Designing a minibinder against a Clostridioides difficile ethanolamine utilization protein

A tyrosine near the N terminus marked one end of the binding site on the target, an ethanolamine utilization protein from Clostridioides difficile. From there the site ran along a largely hydrophobic helix face to strands and loops rich in charged residues.

Target sequence: MNYDNLVDLIMEEIYKKINSNEIKISNKPKAVIVFEQDNNKFNLLKDEFEIVKFDKSIKECEIVIVSRLCMRGLSNIALGNSTSDEERFILKMIMKGKKVYVLDEGIEYKKYKDTAPKALYKKFMSFEDEICKFGVEIIKDLNIITKNKLNIQKELEST

Starting binder, 65 residues: SSPAEQARLRLAMRLFRTLLMIDAGIPGDDVMAYLDAALRGDDDYFDDDVTEEEFVRSVRAYFAQ

The binder's three helices met the target helix running from Y3 to I18, while helices 1 and 2 and the binder's loops reached the target loop from D55 to K59. All structures and changes in binding described here were predicted by computation, and none was confirmed by measurement. Each step applied a pair of edits to the parent sequence, meaning the best design up to that point.

1. L9F+L19M changed helix 1, where L9 had rested on target Y3 and L19 on target I10, E13, I14 and K17. According to the structural model, the pair decreased binding. F9 still met Y3, but M19 no longer reached I14, and binder F55 shifted from target I10 to Y3. Thinner cover of the target's isoleucines may have been the cost.

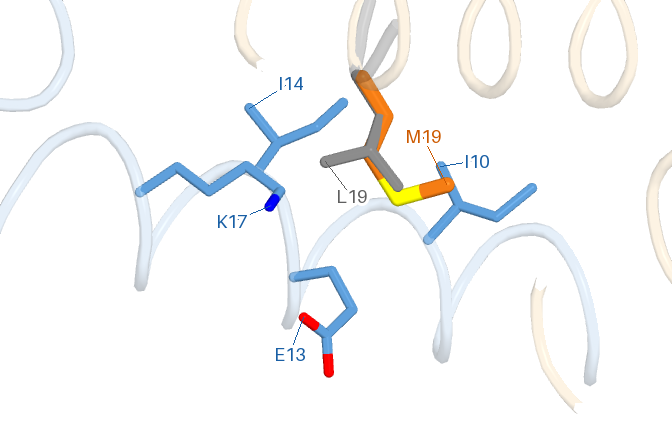
L19M beside target I10, E13, I14 and K17, with the old side chain gray, the new one orange and target residues blue. The close-ups each come from a single predicted structure, whose polar contacts are dashed; some don't hold up in repeat predictions, and the text doesn't count them.

2. L9Y+E52V altered two neighbours of target Y3: L9 had packed against it, and E52 in helix 3 had both packed and hydrogen-bonded there. This binder was predicted to underperform the parent sequence. Y9 kept its contact, whereas V52 only grazed the ring. A valine side chain cannot hydrogen-bond, which plausibly contributed.

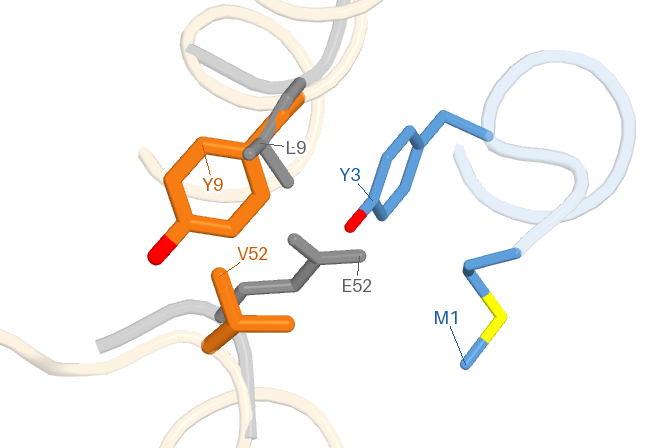
L9Y+E52V with target M1 and Y3.

3. L20E+M32L replaced L20 in helix 1, which had no lasting target contact, and M32 in helix 2, which had lain against target I23. The prediction was a far better binder, and it became the parent sequence. E20 also lacked a target partner, L32 still met I23, and binder R17 gained a hydrogen bond to target S57. These modest differences did not explain so large a gain.

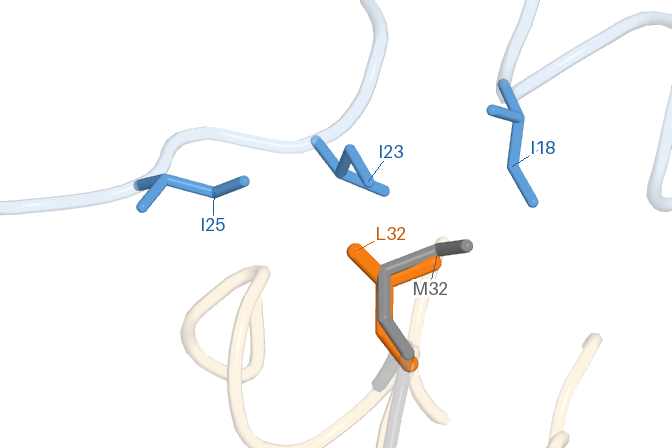
M32L among target I18, I23 and I25.

4. Y45D+R60H changed loop residue Y45, which had leaned on target K59, and R60 in helix 3, which had brushed target M1. In the model, binding decreased sharply. D45 formed salt bridges with target R88 and K92, and H60 found no steady partner. Binder I26 and D29 lost their contacts with target D55 and K30, suggesting that the new bridges came with a less favorable pose.

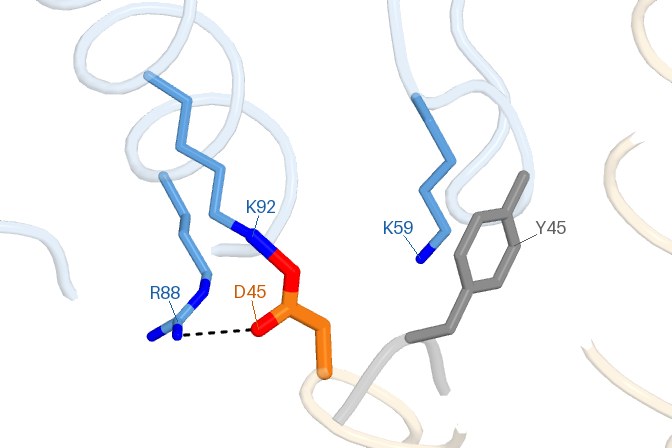
Y45D with target K59, R88 and K92, the old binder superimposed on the new pose.

5. R8A+I26L replaced R8 in helix 1, salt-bridged to target D4, and loop residue I26, packed against target D55. The binder was predicted to outbind the parent sequence and took its place. A8 settled against target Y3, L26 kept D55, and binder L15 and E52 gained packing on target I10 and Y3. A closer fit seemed likely, though neither edit could be credited alone.

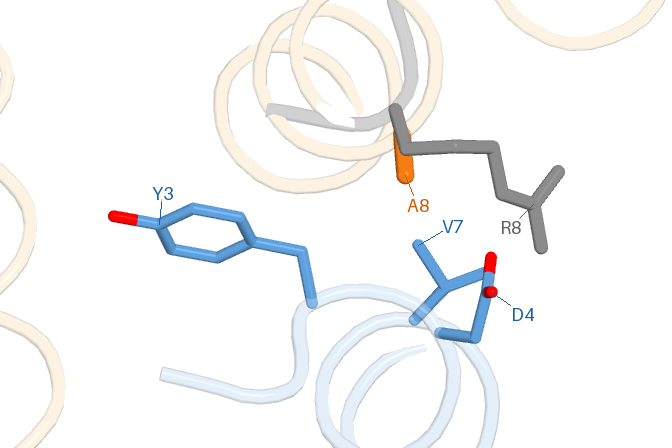
R8A near target Y3, D4 and V7.

6. L11F+R17E changed helix 1, where L11 had touched target V7 and R17 had made a salt bridge to target D55 and a hydrogen bond to target S57. The computed result was probably a worse binder. F11 stayed on V7, but E17 held neither partner. Placing an acid near the acidic D55 was a likely liability.

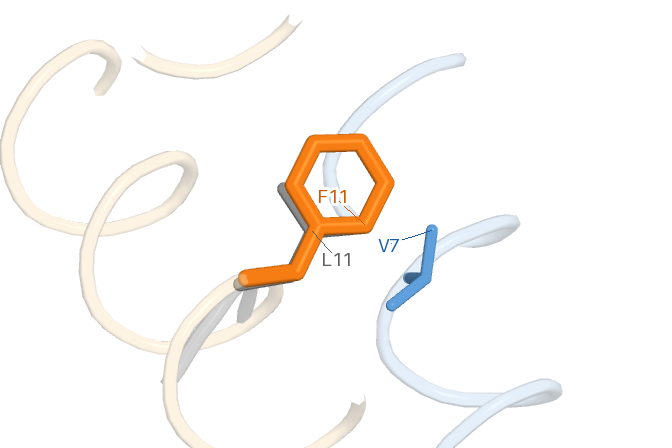
L11F beside target V7.

7. L26G+Y45H edited both binder loops, where L26 had contacted target D55 and Y45 target K59. According to the model, binding fell steeply. Neither new residue engaged the target, and the salt bridge from binder D29 to target K30 disappeared. The loops probably needed substantial side chains to stay seated, and glycine may also have added flexibility.

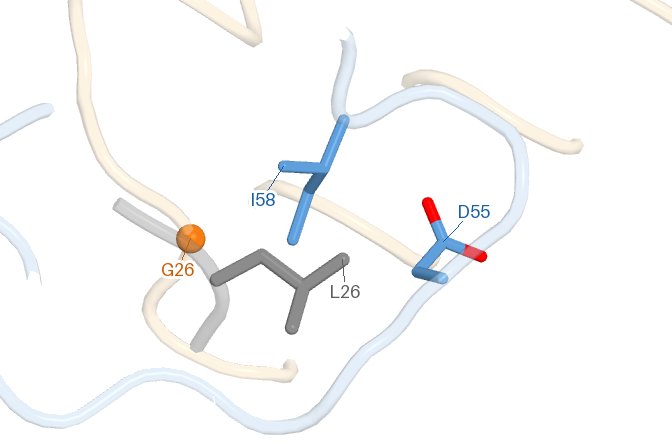
L26G with target D55 and I58.

8. A8Y+T18V replaced helix 1 residues that had sat against target Y3 and I14, respectively. The binder was predicted to fall far short of the parent sequence. Y8 touched target Y3 and D4, and V18 kept I14, but binder Y45 and D47 lost their hold on the distant target K59. Altered packing along helix 1 may have shifted the whole binder.

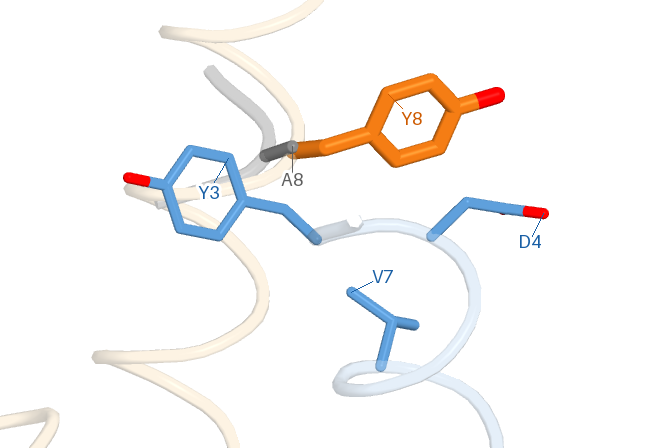
A8Y near target Y3, D4 and V7.

9. F16R+L26Y changed F16 in helix 1, which had covered target I10, and L26, which had rested on target D55. The calculation pointed to a worse binder. Y26 added a hydrogen bond to D55 and reached target I58, while R16 scarcely met I10. Any gain at the loop apparently failed to offset putting a charge on the hydrophobic face.

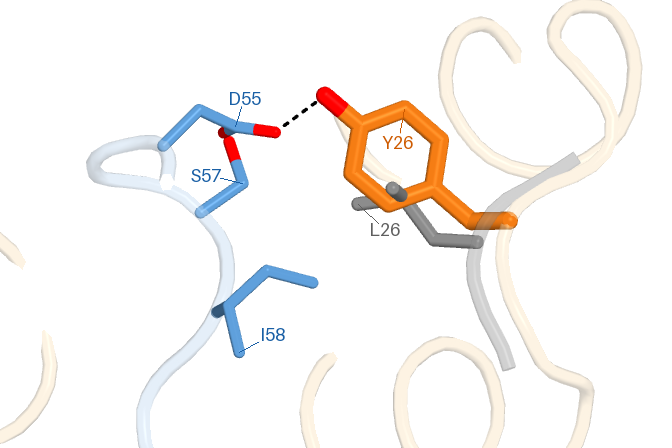
L26Y with target D55, S57 and I58.

10. M21Y+Y45Q replaced M21 in helix 1, which had packed against target S57, and Y45, the partner of target K59. Modelled binding decreased greatly. Y21 still touched S57, but Q45 made no stable contact, and binder R17 and L26 both let go of target D55. The contacts along this target loop seemed to depend on one another.

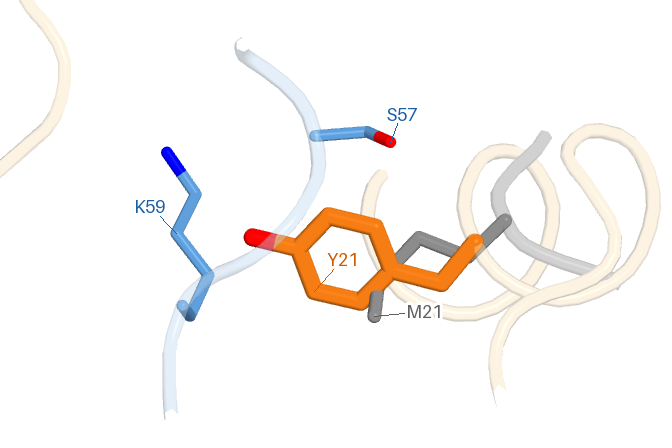
M21Y beside target S57 and K59.

11. L35I+F55N changed L35 in helix 2, which had met target M11 and I14, and F55 in helix 3, which had met target L6 and I10. The binder was expected to underperform the parent sequence. I35 only skimmed target I14 and I18, and the small, polar N55 lost contact. Both edits thinned the hydrophobic packing, the likely cause.

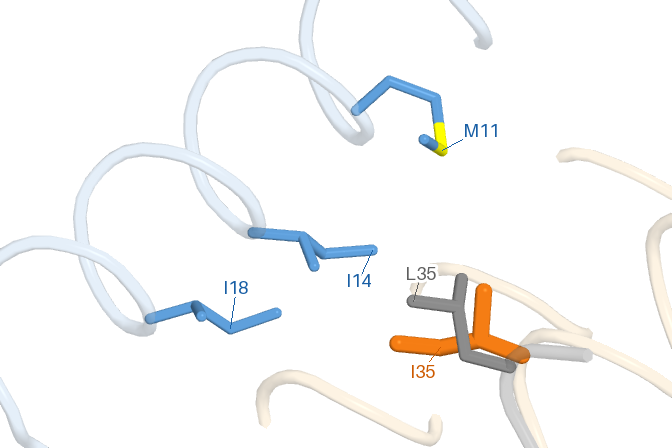
L35I among target M11, I14 and I18.

12. A8R+V56N restored arginine where A8 had touched target Y3, and replaced V56 in helix 3, which had touched target M1. The prediction was probably a neutral change, and the parent sequence stayed. R8 regained its salt bridge to target D4, while N56 kept M1 and hydrogen-bonded to Y3. This hinted that alanine had not been essential in step 5, although N56 could have masked a loss.

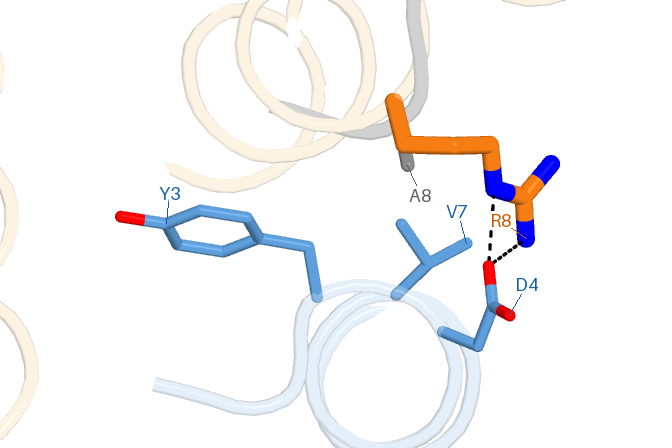
A8R near target Y3, D4 and V7.

13. L9E+R60K changed L9, which had lain on target Y3, and R60, which had only a glancing contact with target M1. In predicted binding the variant roughly matched the parent sequence, which was retained. E9 still packed against Y3, and K60 had no regular partner. Both positions were probably exposed enough to accept a charge.

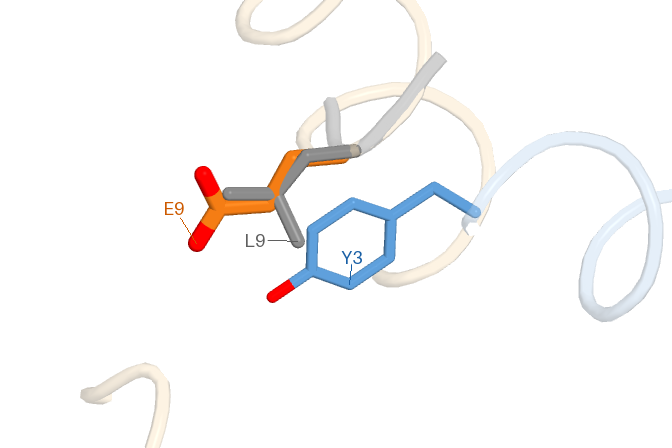
L9E beside target Y3.

14. E5R+T18Y altered helix 1, where E5 had grazed target Y3 and T18 had packed against target I14. The computed verdict was a much worse binder. R5 lay against Y3 and Y18 kept I14, but binder L15, Y34 and L35 lost target I10, S57 and I14, respectively. A bulky ring at position 18 may have crowded out its neighbours.

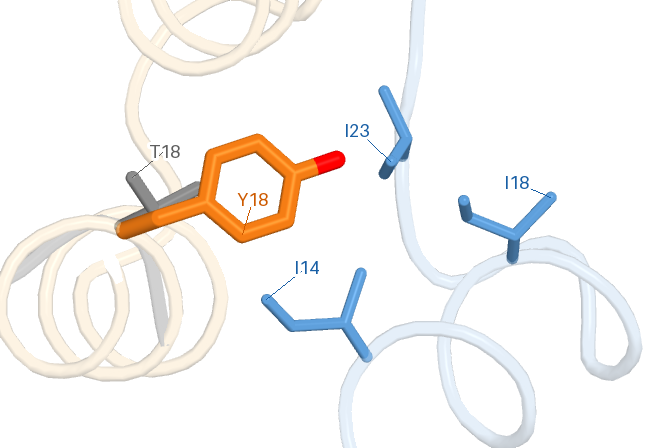
T18Y among target I14, I18 and I23.

15. L26Y+G28L replaced L26, next to target D55, and G28 at the start of helix 2, whose backbone had hydrogen-bonded to that of target K24. According to the model, binding dropped markedly. Y26 repeated its contacts from step 9, and L28 kept the backbone bond and touched target I23. However, binder D29 lost target K30 and binder D30 lost target I58, so the added bulk perhaps displaced helix 2.

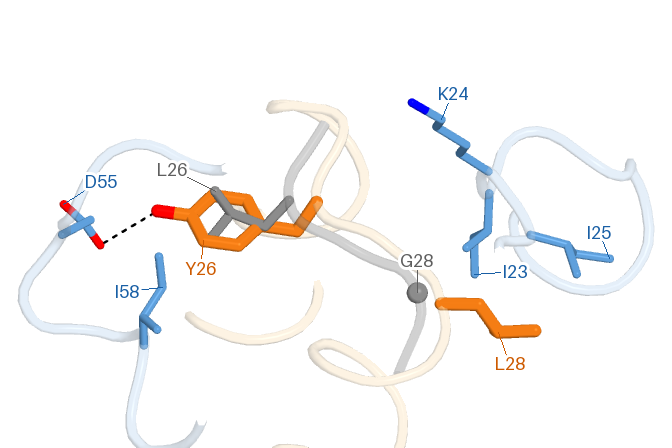
L26Y+G28L with target I23, K24, I25, D55 and I58.

16. F16V+F63E removed the rings of F16, which had rested on target I10, and F63 in helix 3, which had spanned target L9, I10 and E13. The binder was predicted to trail the parent sequence. V16 kept I10, but E63 disengaged, and binder E52, F55 and V56 also lost packing. An acid facing target E13 may have loosened helix 3.

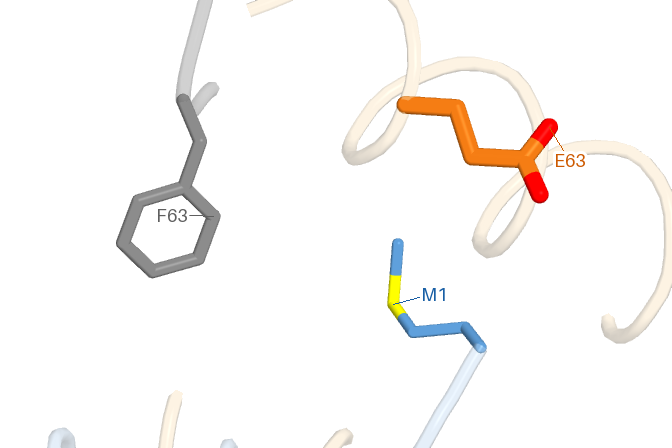
F63E with target M1, the old binder superimposed on the new pose.

17. R17Q+Y45D replaced R17, bonded to target D55 and S57, and Y45, which had lain along target K59. The prediction was a far weaker binder. Q17 hardly reached D55 and S57, D45 just brushed target R88, and binder D47 and D49 lost their salt bridges. Removing both supports probably released much of the target loop.

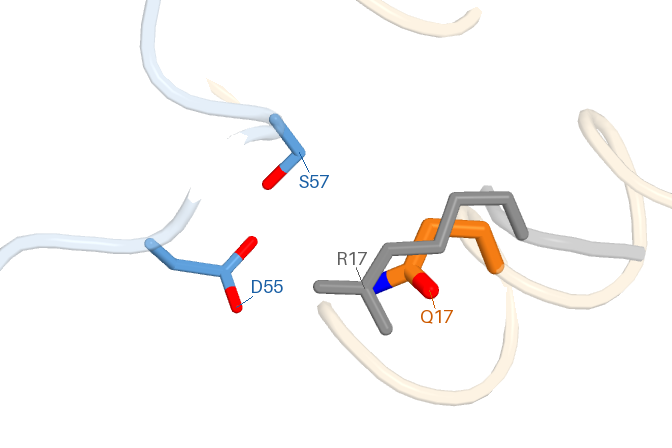
R17Q beside target D55 and S57.

18. L9A+L32A shortened leucines that had contacted target Y3 and I23, respectively. In the structural model, binding decreased. A9 still met Y3, but A32 no longer reached I23, suggesting that position 32 needed a longer side chain, although the edits were not tested separately.

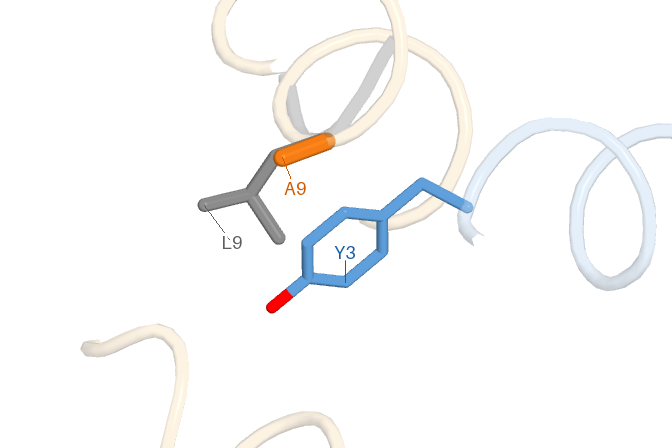
L9A beside target Y3.

The best design came from step 5 and carried R8A+L20E+I26L+M32L. It was predicted to bind far better than the starting design, and its interface was modelled with confidence.

Final sequence: SSPAEQAALRLAMRLFRTLEMIDAGLPGDDVLAYLDAALRGDDDYFDDDVTEEEFVRSVRAYFAQ

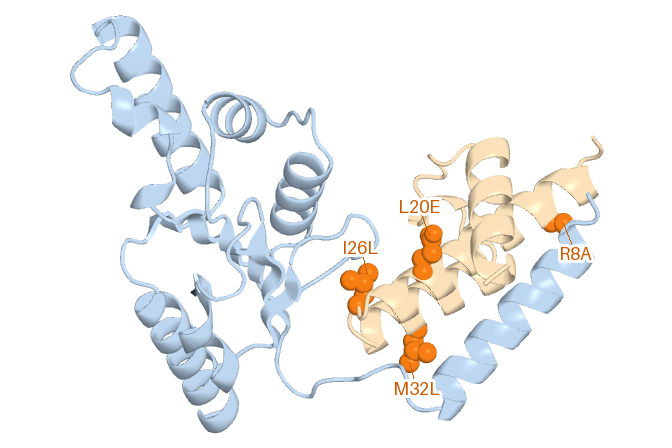
The final complex, with the target pale blue, the binder pale orange and the side chains that differ from the start as orange spheres.

Because the edits came in pairs, preferences at single positions remained inferences. Against the target helix, the predictions favored a hydrophobic surface built from binder L15, F16, L19, L35, F55 and F63, with a small threonine at 18 and leucine at 32 beside target I23. Against the target loop from D55 to K59, they favored arginine at binder position 17, leucine at 26 and tyrosine at 45; every variant lacking Y45 was predicted to be far worse. They also favored keeping binder G28 against the target backbone, D29 paired with target K30, and E52 hydrogen-bonded to target Y3. Binder E20 accompanied the largest gain despite having no steady target partner.

Near the target's N terminus, the predictions tolerated binder R8, E9, N56 and K60. They disfavored designs with aromatic rings at binder positions 8, 9 or 18, with polar or charged replacements for the interface phenylalanines, or with new contacts gained at the expense of the hold on the target loop.